Side-chain replacements in a minibinder against reactive intermediate/imine deaminase

The target is reactive intermediate/imine deaminase from the Terrabacteria group.

Target sequence: MKKVNVEGVAKLPSFSHATIAGDVIYVSGTFGLKPDSMELVEGGMRAQTSQTIENIRKILEGCGASFDNVAKMNVYVCDMSLFSEMNEAYMNAFGDSPPARISIGGVELALGALVEMDCIAHLD

Starting binder sequence: SRAEEIRREYARLLEELLREIRRLAGRVRSRDPAANAALEWVEYAVEAYKEKVREAPPERYEEIGESYLRVLRKGVEYFEAKLAAQ

Computed backbone of the complex, before any changes:
């Protein structure tokens, strides 16, 4: 089992950005942190969603993968009243062939984060 | 050096904010898992700052310090809001 950490995405010492077990990539819960920083981007749900997905993209690239390899996205939003904003930014990032997804709201995220995501991906 | 003085001053300011956050967190109900997670996040931010400035060129010390101060100021706001809601 391989543990992957990439430059440009902050992480806590309690977890790796991703683990690879055989052909399966497990990406850790990811926030809309500014590049190489523990500070959330400004601009609300749309900005945080876009940055979260960009951070996941960087992690996947470090695993030798891309969004085409994503089998499932897990999305956690703090408040379902912000779902439409999240979904708009999400659809802009994934285009017309998105992976499987679950979205759950009504959860408190660290330091007032509006959204957190993780994913499971498969190398060809 | 001036760069080292800047680095130490930001470390001092971050530690002061962390102490304030710890005091606020101690006043939150003891069985609030979200508050406990938020405190862990803030504590790691201070350690992450120290690691990042060790690897950064000196001209970035102020930028990095300001970024982490904003993180901890948000931590203060979070715990203040938690207490106001109790």

Every effect described here comes from comparing predicted interfaces, so structures and outcomes alike are computed, not measured.

1. What A45F produces is much weaker predicted binding than the starting design, which serves as the reference until a mutant improves on it. Ala45, in the binder's second helix, rests against target Met38. A phenyl ring needs far more room than a methyl group, so crowding is a likely cause, though the mutant cannot be placed on the target reliably enough to tell.

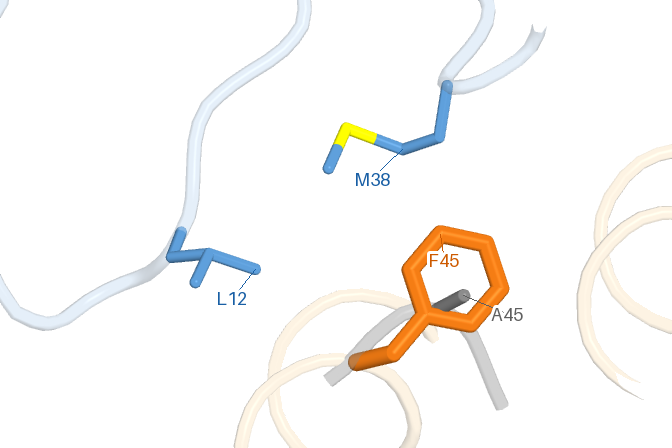
A45F beside target Leu12 and Met38, with the old side chain in gray, the new one in orange and target residues in blue. Throughout, dashed lines are the polar contacts of just the one model drawn; a bond that most other predictions lack is treated as absent in the text.

2. Predicted engagement of the target by the Y44L/S67A mutant wanes sharply. In the reference, Tyr44 of helix 2 lies against target Leu12 and Pro13, while Ser67 of helix 3 hydrogen-bonds to target Ser37 and Glu39. The replacements remove an aromatic face well suited to proline and the serine's bonding hydroxyl. No dependable complex emerges, and either loss could contribute.

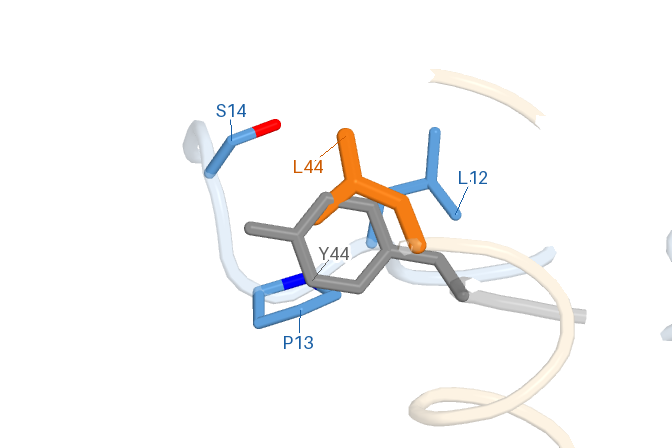
Y44L with target Leu12, Pro13 and Ser14.

3. For the A38I/A45W/K52Y mutant, the computed affinity declines steeply. Along binder helix 2, Ala38 originally grazes target Leu111, Ala45 meets target Met38, and Lys52 forms a salt bridge and a backbone hydrogen bond with target Asp36. Enlarging both alanines while removing the charge may spoil shape and electrostatics together, but the mutant's position is too uncertain to show how.

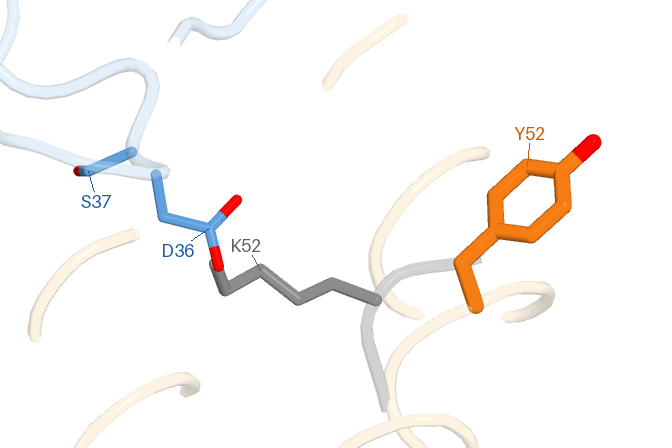
K52Y near target Asp36 and Ser37, with the mutant overlaid on the reference pose.

4. With R70S, the modelled complex seems more loosely bound. Binder Arg70, in helix 3, lies along target Glu39 and makes a salt bridge with it, despite the like charge of target Lys34 nearby. Serine is short and neutral, and the mutant finds no clear binding arrangement. The contact with the glutamate is probably worth more than relief from that repulsion.

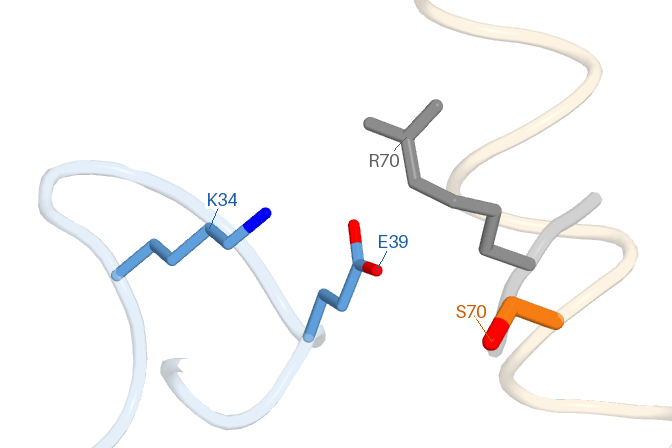
R70S with target Lys34 and Glu39.

5. I'd call S67Y/R70M/G75I a heavy loser for predicted binding. These helix 3 replacements remove the serine that bonds to target Ser37 and Glu39, take away the charge paired with that glutamate, and put a branched side chain where glycine only brushes target Leu111. Lost polar contacts and added bulk are both plausible causes, and the mutant's own contacts remain unresolved.

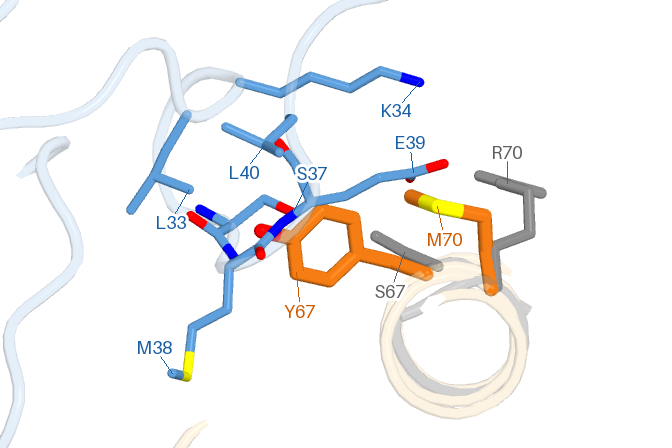
S67Y and R70M, superimposed on the reference pose, near target Lys34, Ser37, Met38 and Glu39.

6. With A38L/R70D/K82R, the binder is predicted to rank far below the reference. Binder Asp70 would present a negative charge to target Glu39, turning attraction into repulsion. Meanwhile, binder Leu38 adds bulk near target Leu111, and Arg82 reshapes the helix 3 charge that pairs with target Glu108. The charge reversal is a natural suspect, but it is not tested alone and there is no trustworthy structure to inspect.

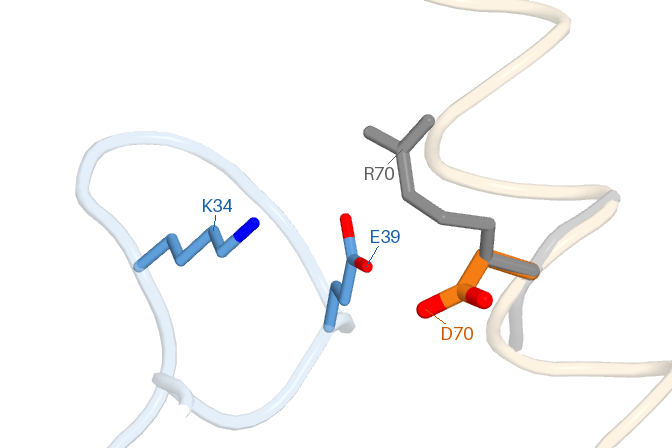
R70D set onto the reference pose beside target Lys34 and Glu39.

7. What S67A produces by itself is weaker predicted binding. Alanine lacks the hydroxyl that binder Ser67 offers to target Ser37 and Glu39, and the docking becomes uncertain, so those hydrogen bonds probably help seat helix 3. The drop is smaller than with Y44L/S67A, suggesting that Y44L does harm of its own in that pair.

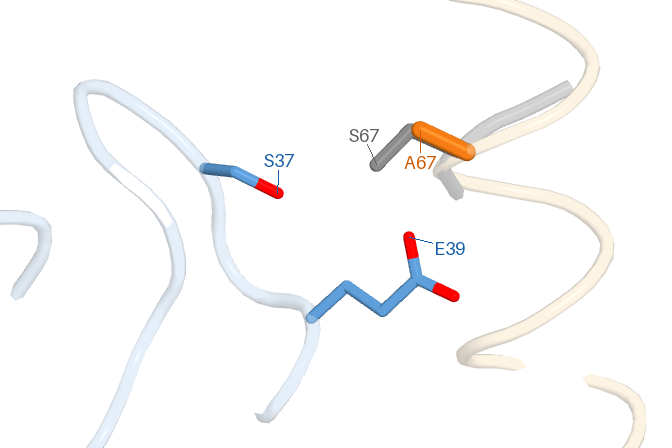
S67A with target Ser37 and Glu39.

8. Modelled engagement of the target by the V71N mutant falls off greatly. Binder Val71, a turn along helix 3 from Ser67, nestles against target Met38 and Glu39. Asparagine is similar in size but polar, and shielding an amide from water is costly unless it finds hydrogen-bond partners. That may be why no convincing complex forms.

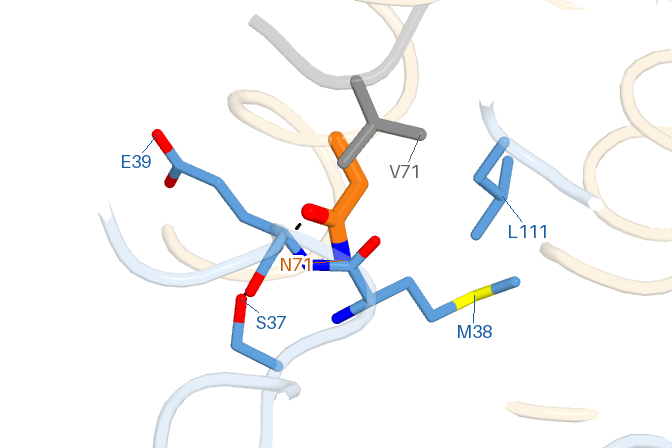
V71N among target Ser37, Met38, Glu39 and Leu111.

9. For the Y44F/S67K mutant, the expected affinity drops a long way. Binder Phe44 retains the ring that meets target Leu12 and Pro13, losing only the hydroxyl. Binder Lys67 might seem a good partner for target Glu39, yet it may be too long for the space where serine bonds. The placement is unreliable, and the two effects cannot be separated.

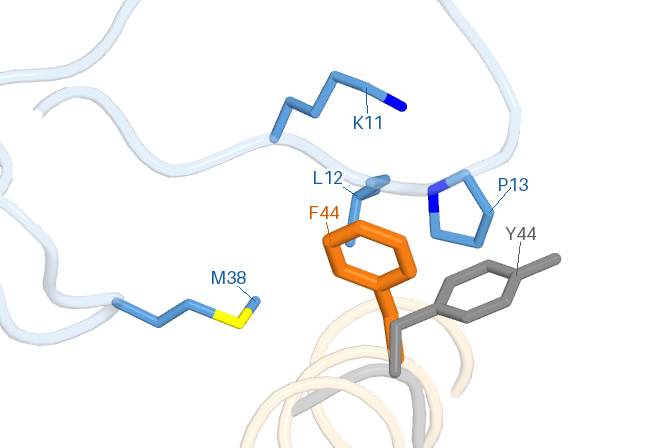
Y44F overlaid on the reference pose, with target Lys11, Leu12, Pro13 and Met38.

10. With S67R/R70Y, the predicted complex seems much more loosely bound. In effect, the arginine moves a turn along helix 3, giving up both the serine's hydrogen bonds and the original salt bridge to target Glu39. No well-defined interface results, which suggests that a nearby positive charge is insufficient without suitable geometry.

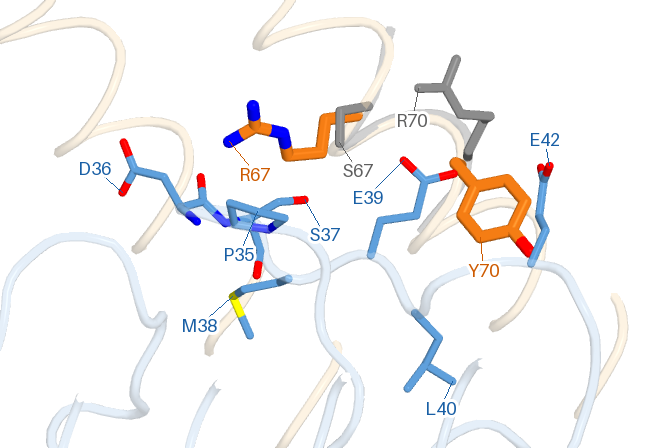
S67R and R70Y placed on the reference pose, near target Asp36, Ser37, Met38 and Glu39.

11. I'd call L14I/A38S a winner for predicted binding, and this mutant becomes the reference. Where binder Ala38 hardly reaches target Leu111, Ser38 hydrogen-bonds to its backbone while adding little volume. Elsewhere, binder Tyr68 loses its packing against target Met38, as does binder Tyr78 against target Glu108. Position 14, in helix 1, has no lasting target contact before or after, so the serine is the likelier contributor, although it is not isolated.

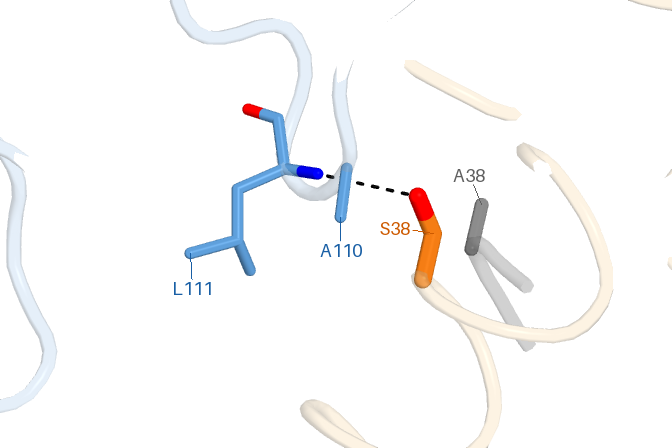
A38S with target Ala110 and Leu111.

12. With A45Y/K52H, the binder is expected to rank below the new reference. Binder Tyr45 reaches target Ser37 as well as Met38, but His52, shorter than lysine and mostly neutral, loses the salt bridge to target Asp36. Binder Tyr44 also slips off target Met38, while binder Lys74 gains a salt bridge to target Glu39. The added contacts apparently fail to repay the losses, and neither replacement is kept.

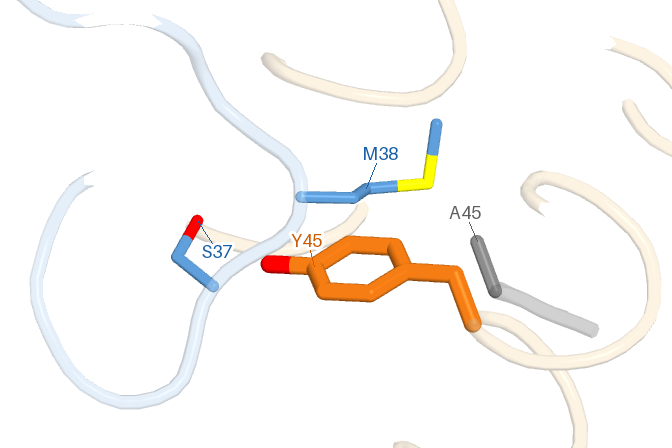
A45Y with target Ser37 and Met38.

13. What S38I/W41G/R70Y produces is far weaker modelled binding. Trp41 of binder helix 2 spreads across target Lys11, Leu12, Phe31, Leu33, Met38 and Leu111, a largely hydrophobic patch that glycine cannot fill. The other replacements remove the hydroxyl bonded to target Leu111 and the charge paired with target Glu39. Any of these losses could explain why the mutant has no settled position.

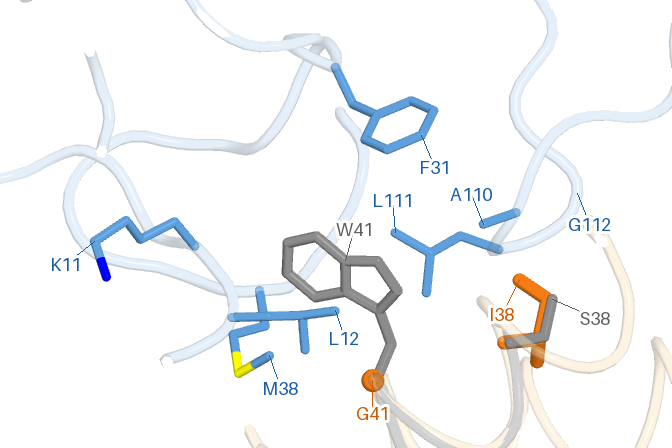
W41G and S38I superimposed on the reference pose, near target Leu12, Phe31, Met38 and Leu111.

14. Computed engagement of the target by the W41N mutant weakens drastically. Here the binder's tryptophan is the only residue changed, and that suffices to leave the complex poorly defined. A small polar amide presumably cannot substitute for the broad indole ring, which bridges nonpolar side chains from separate target loops.

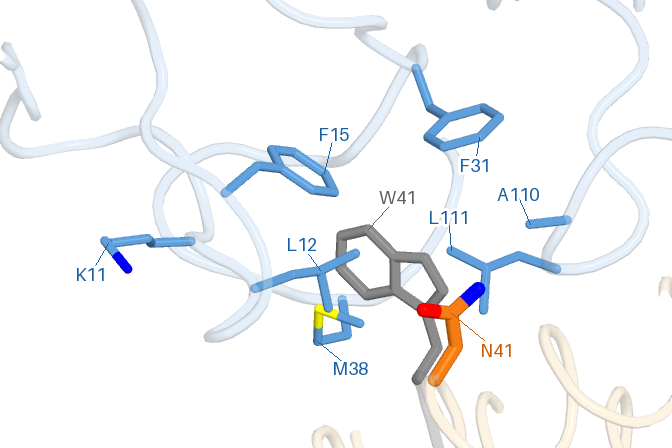
W41N among target Leu12, Phe15, Phe31, Met38 and Leu111.

15. For the V71I mutant, the predicted affinity declines. In the current reference, binder Val71 leans on target Glu39, and isoleucine keeps that contact while also reaching target Met38. The contacts therefore do not explain the result. Together with V71N, it hints that this site is sensitive to size as well as polarity, and valine stays.

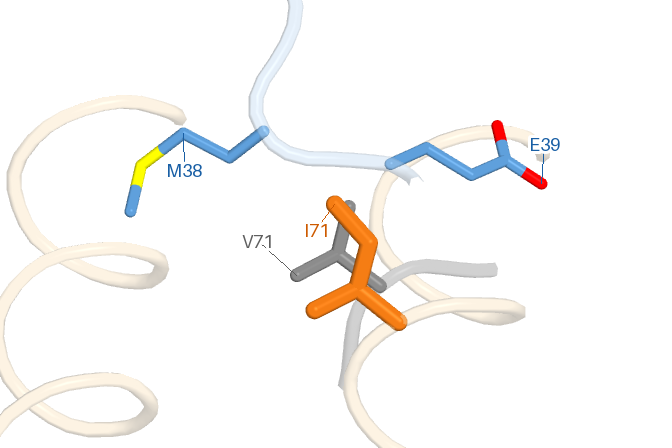
V71I with target Met38 and Glu39.

16. With W41V/Y44F/K82H, the computed complex seems far less tightly bound. Binder Val41 is hydrophobic but much smaller than tryptophan, Phe44 drops the hydroxyl from a ring touching target Leu12, Pro13 and Met38, and binder His82 is unlikely to sustain the salt bridge to target Glu108. The new contacts cannot be read with confidence. Given W41N, losing the indole probably matters, though the other replacements may too.

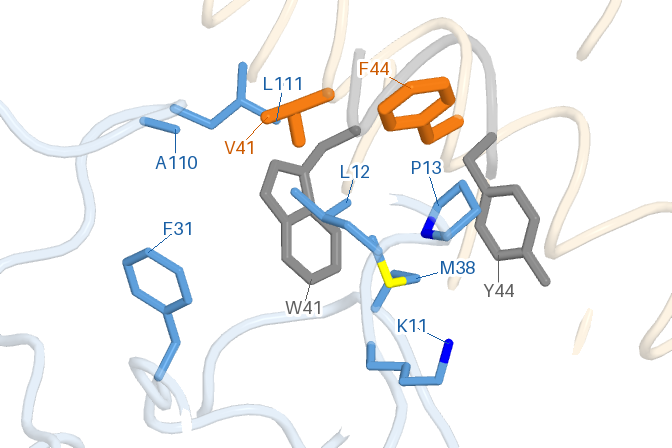
W41V and Y44F near target Leu12, Pro13, Phe31, Met38 and Leu111.

17. I'd call R19D/G26E/E63A a loser for modelled binding. Positions 19 and 26 in helix 1 and position 63 in helix 3 make no persistent target contact in either design. Even so, binder Ser67 gains a hydrogen bond to target Ser37, and binder Tyr44 loses touch with target Met38. An indirect effect of charge or helix packing is possible, but the contacts offer no clear explanation.

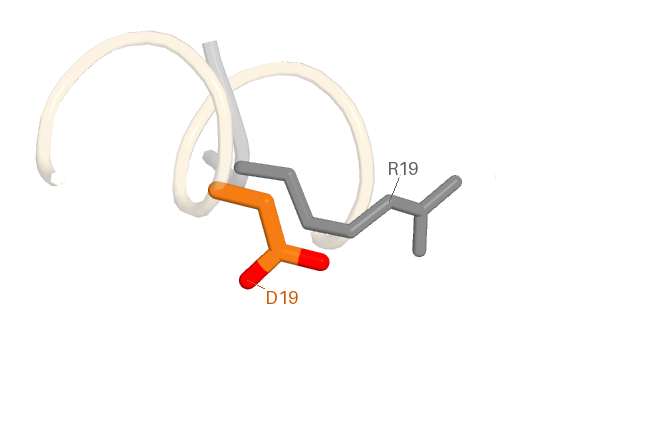
R19D, with no target residue near enough to be drawn.

18. With D32S, the binder is predicted to rank far above the reference, and it takes over that role. Asp32, in a binder loop, holds a negative charge close to target Glu108, whereas Ser32 hydrogen-bonds to that glutamate. Binder Ala34 also settles against target Leu109, while binder Trp41 loses contact with target Phe31. This replacement stands alone and so earns the credit, most likely for exchanging repulsion for a favorable polar contact.

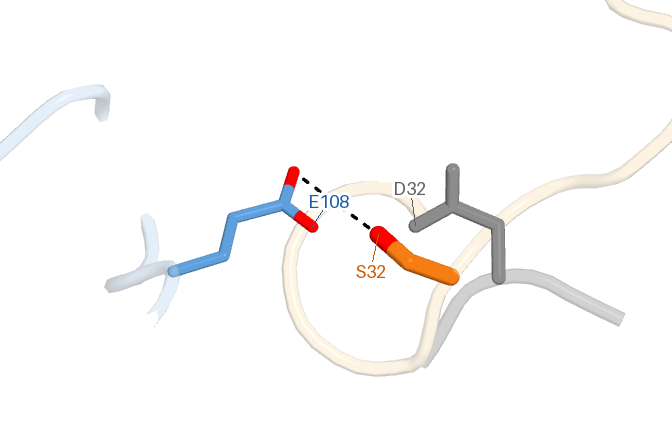
D32S with target Glu108.

19. What L17K/A48D/K74R produces is tighter predicted binding, and all three replacements are kept. In helix 3, Lys74 has no consistent target contact, but Arg74 lies against target Leu40 and Leu111 and hydrogen-bonds to the latter's backbone. In helix 2, Asp48 presses on target Met38, which alanine only skims, while position 17 in helix 1 stays out of the interface. Binder Trp41 shifts its contacts from target Ala10, Lys11 and Leu12 to Phe31, Leu40 and Ala110. Arginine's reach and flat, hydrogen-donating tip offer an appealing explanation, but the gain belongs to the set.

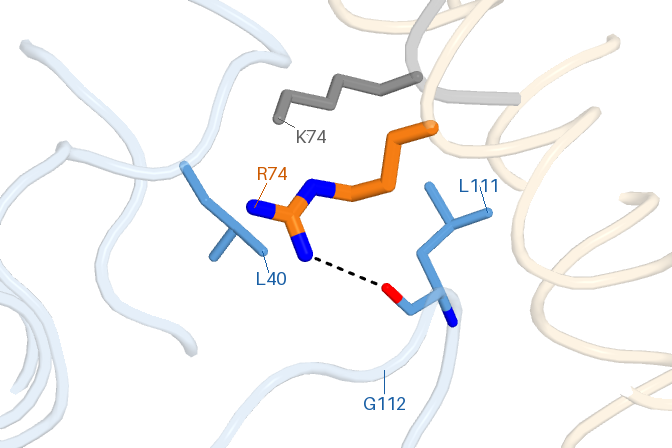
K74R with target Leu40, Leu111 and Gly112.

The best design overall is this last mutant, which carries L14I, L17K, D32S, A38S, A48D and K74R. It is predicted to bind far better than the start, with a confidently modelled interface.

Final binder sequence: SRAEEIRREYARLIEEKLREIRRLAGRVRSRSPAANASLEWVEYAVEDYKEKVREAPPERYEEIGESYLRVLRRGVEYFEAKLAAQ

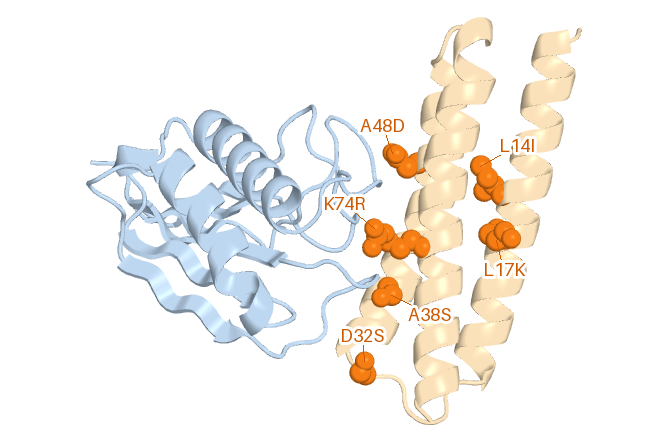
The whole final complex, with the target in pale blue, the binder in pale orange and side chains that differ from the start as orange spheres.

Against this site made of target loops, the predictions favor a hydrophobic center with well-matched polar contacts around it. At the center, they favor a large aromatic at binder position 41, where tryptophan meets target Phe31, Leu33, Met38, Leu40, Ala110 and Leu111. Beside it, binder Tyr44 covers target Leu12 and Pro13, and the binder's compact Ala45 and Val71 fit against target Met38 and Glu39, respectively.

Around that center, they favor small hydrogen-bonding side chains at binder positions 32, 38 and 67, where serines meet target Glu108, the Leu111 backbone and Glu39. They also favor keeping the binder's positive Lys52, Arg70 and Lys82 opposite target Asp36, Glu39 and Glu108, with binder Arg74 reaching the backbone of target Leu111. Support for binder positions 38, 44, 52, 74 and 82 comes from combined replacements and is less certain.

The predictions disfavor shrinking binder Trp41, placing aromatic bulk at position 45, making position 71 polar or larger, stripping the polar partners from target Glu39, and setting an acidic side chain against the target's glutamates.